The target is a DUF1842 domain-containing protein from Pseudomonas.

Target sequence: MNSTRIDPIRYLNGESSKFGKFTATTIVVRHPSYPPPHSELRIIGNTPYGGGAHGVILVIQRSEINIGKYQIAEKSDVTAIYGYGEPSYFDNNGTLEIEAFNSKDQYVKGRFSFTSEIADTTVNGEFEITGFERNQIEHPTLSSD

Starting binder: MTKEERKKKREKLIKTYSKPIDDLLDKIFANVKDEEEREELIWMYKGEILLDIIKVEVYLNDN

Structure prediction before any mutation:
């Protein structure tokens, strides 16, 4: 192997049984680190559609993020939003699987499968993301709060 | 509180706060020239804000 570097892996792809596939063009992973052991991981992937987006927001409210399967539900540690233009903010139920996670390397890999009652669809997808940063929307002044 | 009452309360929260959140985000992202980029940012931040509001309200009522 010569001196080439591995390109960063960043993708989130999903499919609604009703509305079709989406390939995220905007990918954001937020992992704010407040005093241990408090941690929250947000995984966001979407593409423009209908004056909004086709995509998902996954929120994991846990002090530690471990490999495994998590229930997506209103009262669980994991909640989801699905959007097809108009977002479905609740009644999204299913499973999120974290296949790999490393906070030091800013790396997460997983898959999700849930039913969105409001959108009347199933939503399945997978992601593998390096870099816990705002996505390819390139201007840093948009994040200066 | 029943499941149905809880659902209606959440729908009311979304209805109550969507406009003020939209107005705020429109101001915050007013300088984003690309319309698709601006719409995605608003969609993303609105989703996160409303989810947090709903979770806090559910938490306070369940105490």

All structures and outcomes here are computed predictions, not laboratory measurements.

Problem: What does L50K, in the binder's second helix, do to the starting design?

Solution: The modelled interaction gets weaker, so the parent sequence stays. L50 rests against target Y89, whereas the lysine design has no reliable predicted placement. A charge probably suits this aromatic neighbor poorly, though the new contacts cannot be judged.

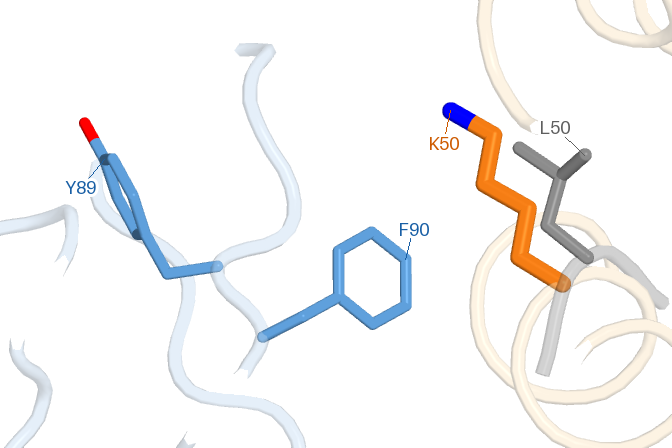
L50K near target Y89 and F90, with the old side chain gray, the new one orange and target residues blue. Dashes in these pictures mark polar contacts in a single prediction; a bond that most other predictions lack is treated as absent in the text.

Problem: How does K55H, further along that helix, fare?

Solution: It makes the modelled interaction much stronger and is carried forward. K55 hydrogen-bonds to target Q61 and lies against Q61 and T79, while histidine only grazes Q61. Binder R6 gains a salt bridge to target E74 and contact with K75, and binder E40 meets target N46. The benefit may come from these wider adjustments, since the local contacts do not explain it.

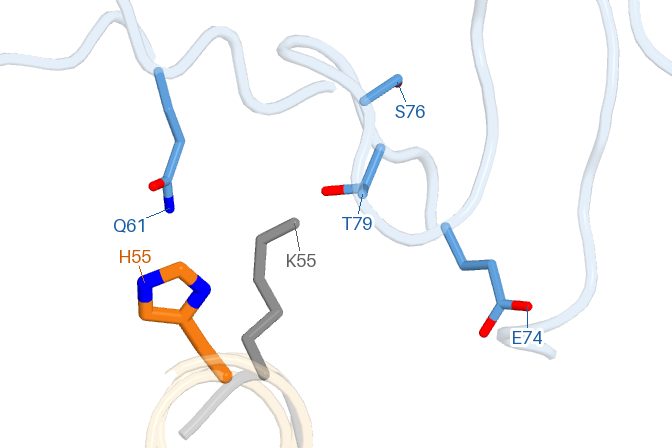
K55H with target Q61, E74, S76 and T79.

Problem: What happens with H55T at the same position?

Solution: The modelled interaction weakens, and histidine stays. Both residues merely brush target Q61, so the contacts leave the difference unexplained.

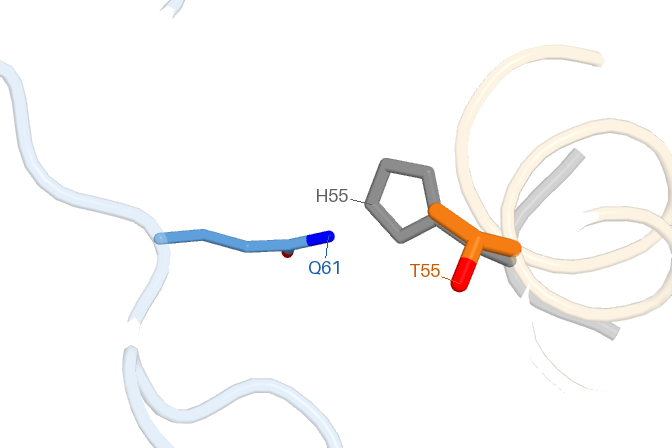
H55T with target Q61.

Problem: What is the effect of L51H, in the second helix?

Solution: The modelled interaction strengthens, and this design becomes the parent sequence. Histidine keeps leucine's contacts with target V59 and I81, reaches Y89 and F90, and hydrogen-bonds to T79. Binder R10 also gains a hydrogen bond to the backbone of target Y89. A ring with polar nitrogens seems to suit this hydrophobic patch with a hydroxyl at its edge.

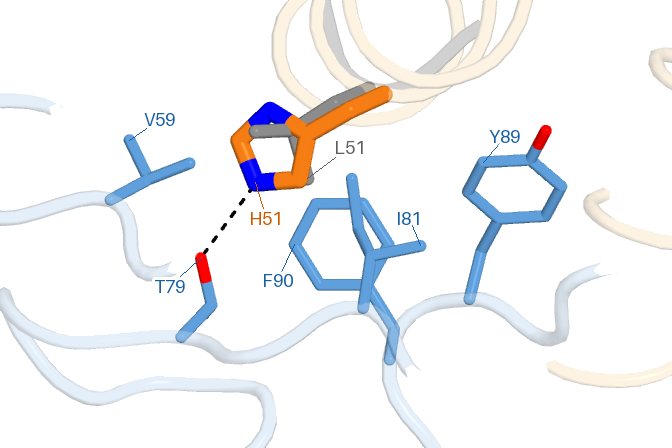
L51H with target V59, T79, I81, Y89 and F90.

Problem: How does E48S, one turn earlier, compare?

Solution: It gives a weaker modelled interaction and is dropped. E48 forms salt bridges with target R30 and R42 and lies along I44 and I57. Serine manages only a hydrogen bond to R42, probably lacking both the charge and the reach this site favors.

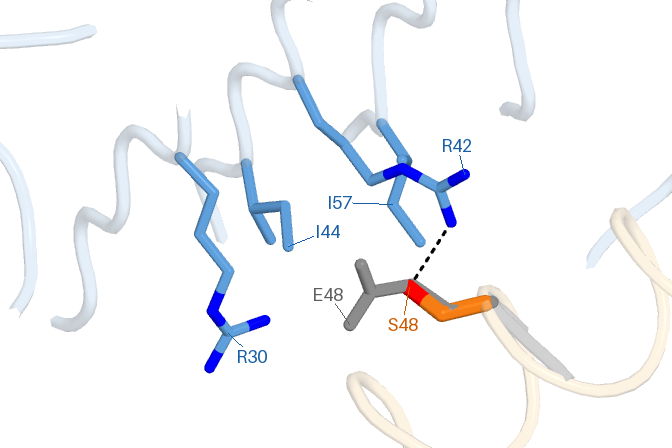
E48S with target R30, R42, I44 and I57.

Problem: What follows from R10F, in the first helix?

Solution: The modelled interaction becomes much weaker, so arginine stays. Phenylalanine still touches target F90 but gives up the salt bridge to E74 and the hydrogen bond to the Y89 backbone. Binder R6 loses its bridge to target E74 too. Neighboring binder residues gain contact with target F90, which apparently cannot replace the polar links.

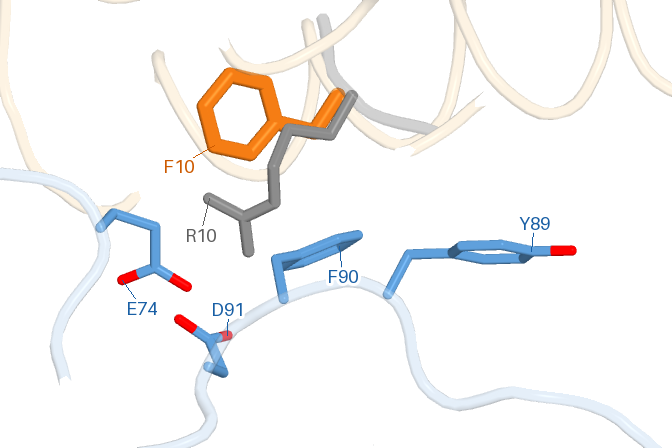
R10F with target E74, Y89, F90 and D91.

Problem: What does M44L do in the second helix?

Solution: The modelled interaction is essentially unchanged, and the parent sequence keeps methionine. M44 touches target V28 and I44, while leucine touches only I44. The V28 contact seems dispensable with another hydrophobic residue in place.

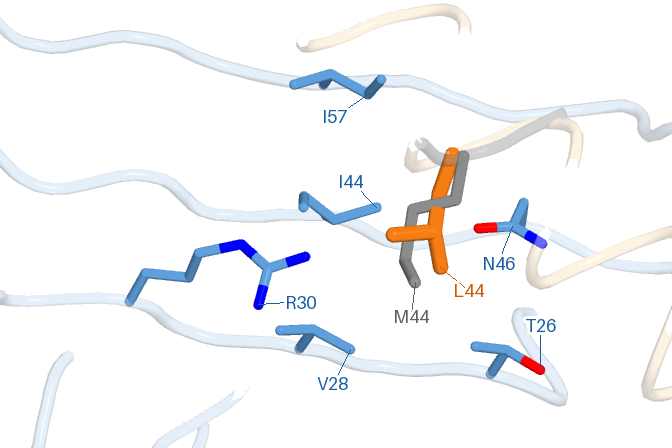
M44L with target T26, V28, R30, I44, N46 and I57.

Problem: How does the design with E48D perform?

Solution: Its modelled interaction is far weaker, and glutamate remains. Aspartate keeps the salt bridges to target R30 and R42 but no longer packs against R30, I44 or I57. Binder E40 also loses a hydrogen bond to the backbone of target T47. Both shorter replacements lose the packing, suggesting that length matters, though the contacts do not settle why aspartate does worse than serine.

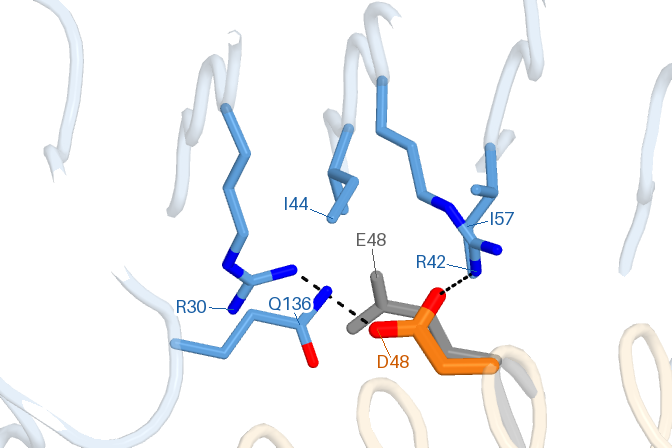
E48D with target R30, R42, I44, I57 and Q136.

Problem: What comes of E39N, early in the second helix?

Solution: The modelled interaction holds about level, and the swap is not kept. Either residue sits against target G51, a contact that appears not to need a charge.

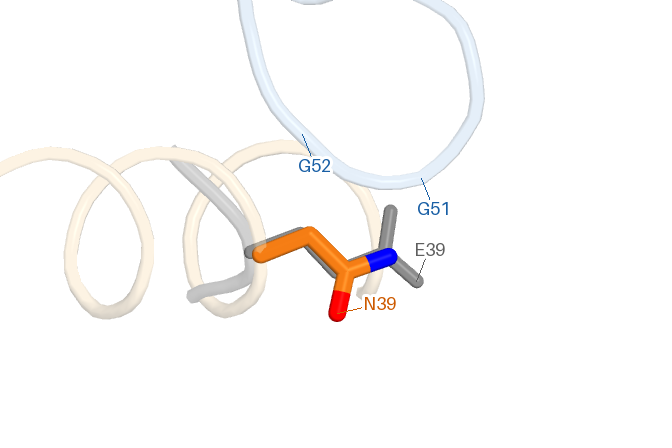
E39N with target G51 and G52.

Problem: What about E40Q, next door?

Solution: The modelled interaction gets stronger, and the swap joins the parent sequence. E40 hydrogen-bonds to target T26 and the T47 backbone, and touches N46, T47 and P48. Glutamine loses the T47 bond but keeps the rest, adding hydrogen bonds to T25 and to N46, including its backbone. Binder W43 also gains a bond to the backbone of target A53. An amide can both donate and accept hydrogen bonds, which likely suits this uncharged polar patch.

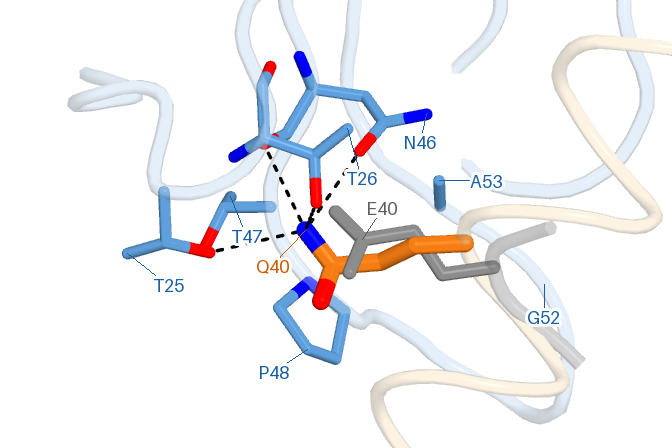
E40Q with target T25, T26, N46, T47, P48, G52 and A53.

Problem: How does Y59F, near the end of the second helix, turn out?

Solution: A weaker modelled interaction results, so tyrosine stays. Y59 hydrogen-bonds to target E74 and lies against E74, K75 and F90, while phenylalanine retains only K75. Binder R10 and I14 also lose their links to target Y89. The hydroxyl probably holds the ring in position.

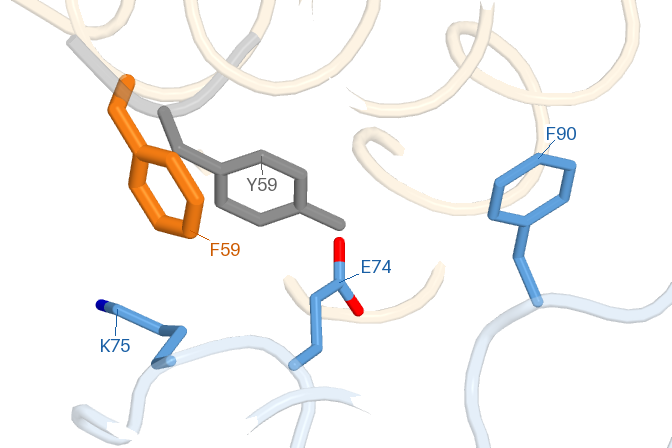
Y59F with target E74, K75 and F90.

Problem: What does D52Y do in the middle of that helix?

Solution: It weakens the modelled interaction and is set aside. D52 forms a salt bridge with target R42, whereas tyrosine finds no lasting partner, and binder E48 slips off target I57. An acid seems the better match beside this arginine.

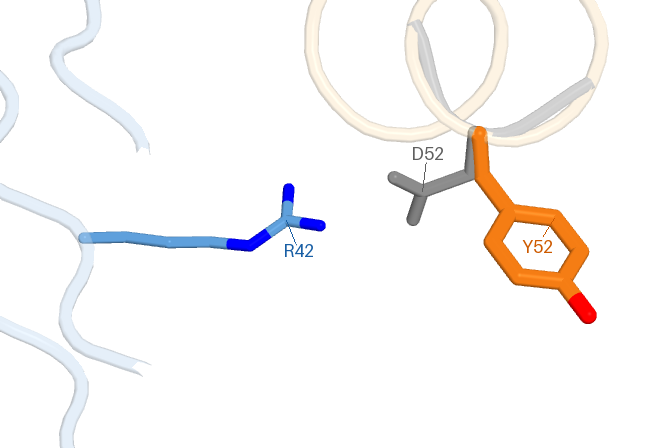
D52Y with target R42.

Problem: What is the result of W43Y, also in the second helix?

Solution: The modelled interaction weakens sharply, and tryptophan is retained. W43 spreads across target N46, G52, A53, G55, V56, I57, G83 and P87, hydrogen-bonding to the backbones of A53 and G85. Tyrosine touches only G52, A53 and P87 and makes neither bond. Glycines leave the target's backbone accessible, and the larger ring system probably covers it better.

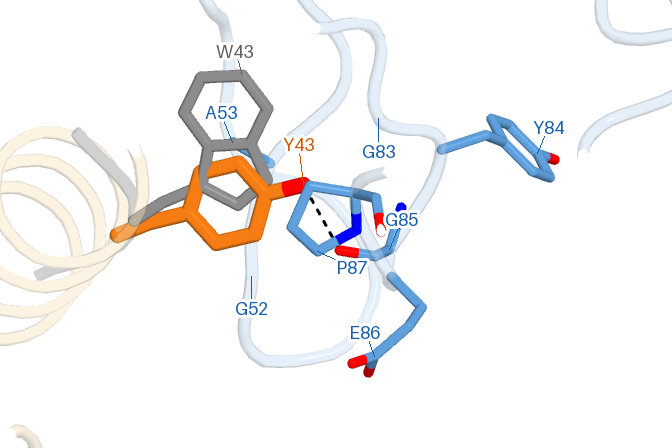
W43Y with target G52, A53, G83, Y84, G85, E86 and P87.

Problem: How does R6H, early in the first helix, compare?

Solution: The modelled interaction is weaker, leaving the parent sequence as it is. R6 lies against target E74 and K75 and forms a salt bridge with E74. Histidine, shorter and mostly uncharged, touches only K75. Binder R10, I14 and L50 also lose their links to target Y89.

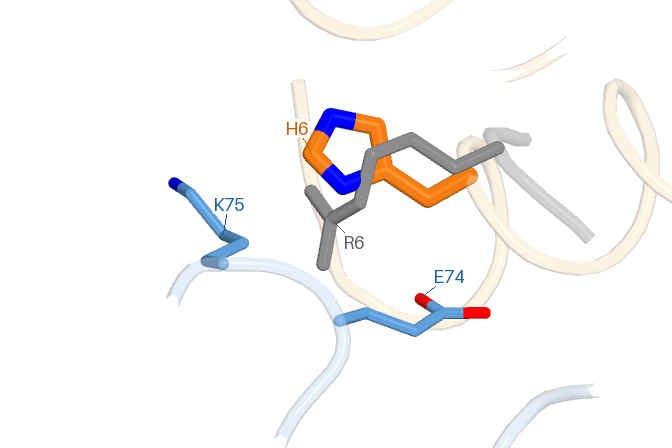
R6H with target E74 and K75.

Problem: What happens with R6K?

Solution: This swap makes the modelled interaction much weaker, and arginine stays. Lysine loses the packing and the bridge to target E74, yet remains near the like charge of K75. Binder R10 loses its E74 bridge as well, while binder K7 gains one to target E117. Since histidine also falls short, arginine's long reach and flat charged tip seem to matter more than charge alone.

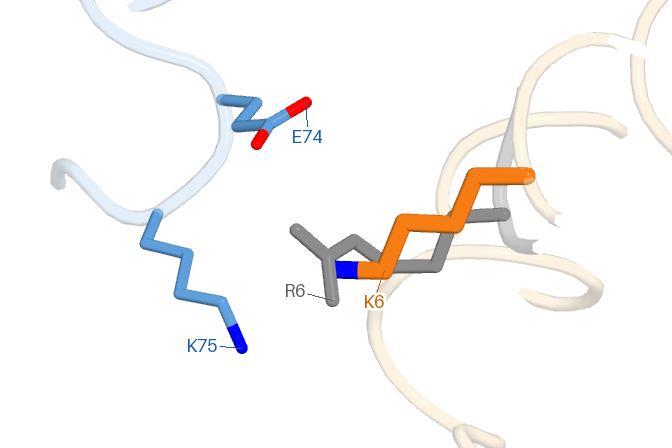
R6K with target E74 and K75.

Problem: What does L41G do in the second helix?

Solution: The modelled interaction gets weaker, so leucine remains. Neither residue makes lasting contact with the target, though binder R6 stops packing against target E74. The contacts explain little here, but glycine may loosen the helix.

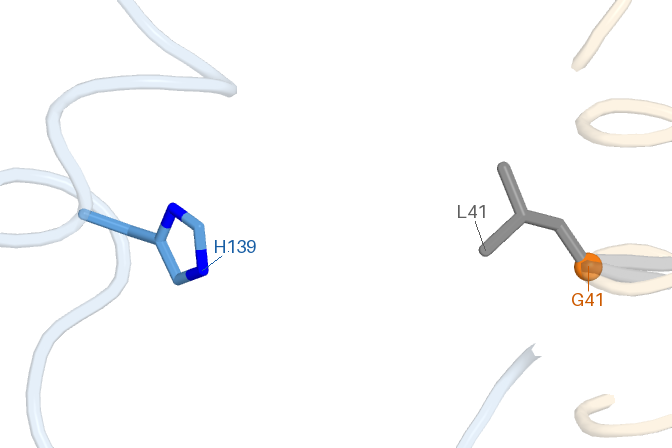
L41G with target H139.

The best design overall carries E40Q/L51H/K55H, and its modelled interaction is far stronger than the starting binder's, with a confidently predicted interface.

Final binder: MTKEERKKKREKLIKTYSKPIDDLLDKIFANVKDEEEREQLIWMYKGEILHDIIHVEVYLNDN

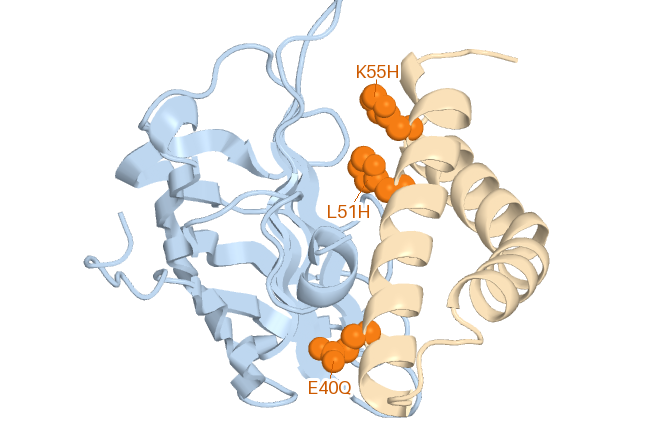
The final complex, with the target pale blue, the binder pale orange and side chains that differ from the start as orange spheres.

Against this target, the predictions favor tryptophan at binder position 43, covering the glycine-rich surface, and glutamine at 40 for target T25, T26 and N46. Target R30 and R42 call for a full-length glutamate at binder position 48, supported by aspartate at 52. Around target E74, Y89 and F90, the preferred binder residues are arginines at 6 and 10, tyrosine at 59 and leucine at 50. Histidine is favored at 51, where it combines packing with a hydrogen bond, and at 55, where it ends up against target F90.

Binder positions 39 and 44 tolerate the mild swaps tried. The predictions argue against shortening 48, shrinking 43, replacing either arginine, and removing the hydroxyl at 59 or the acid at 52, as well as against lysine at 50 and glycine at 41.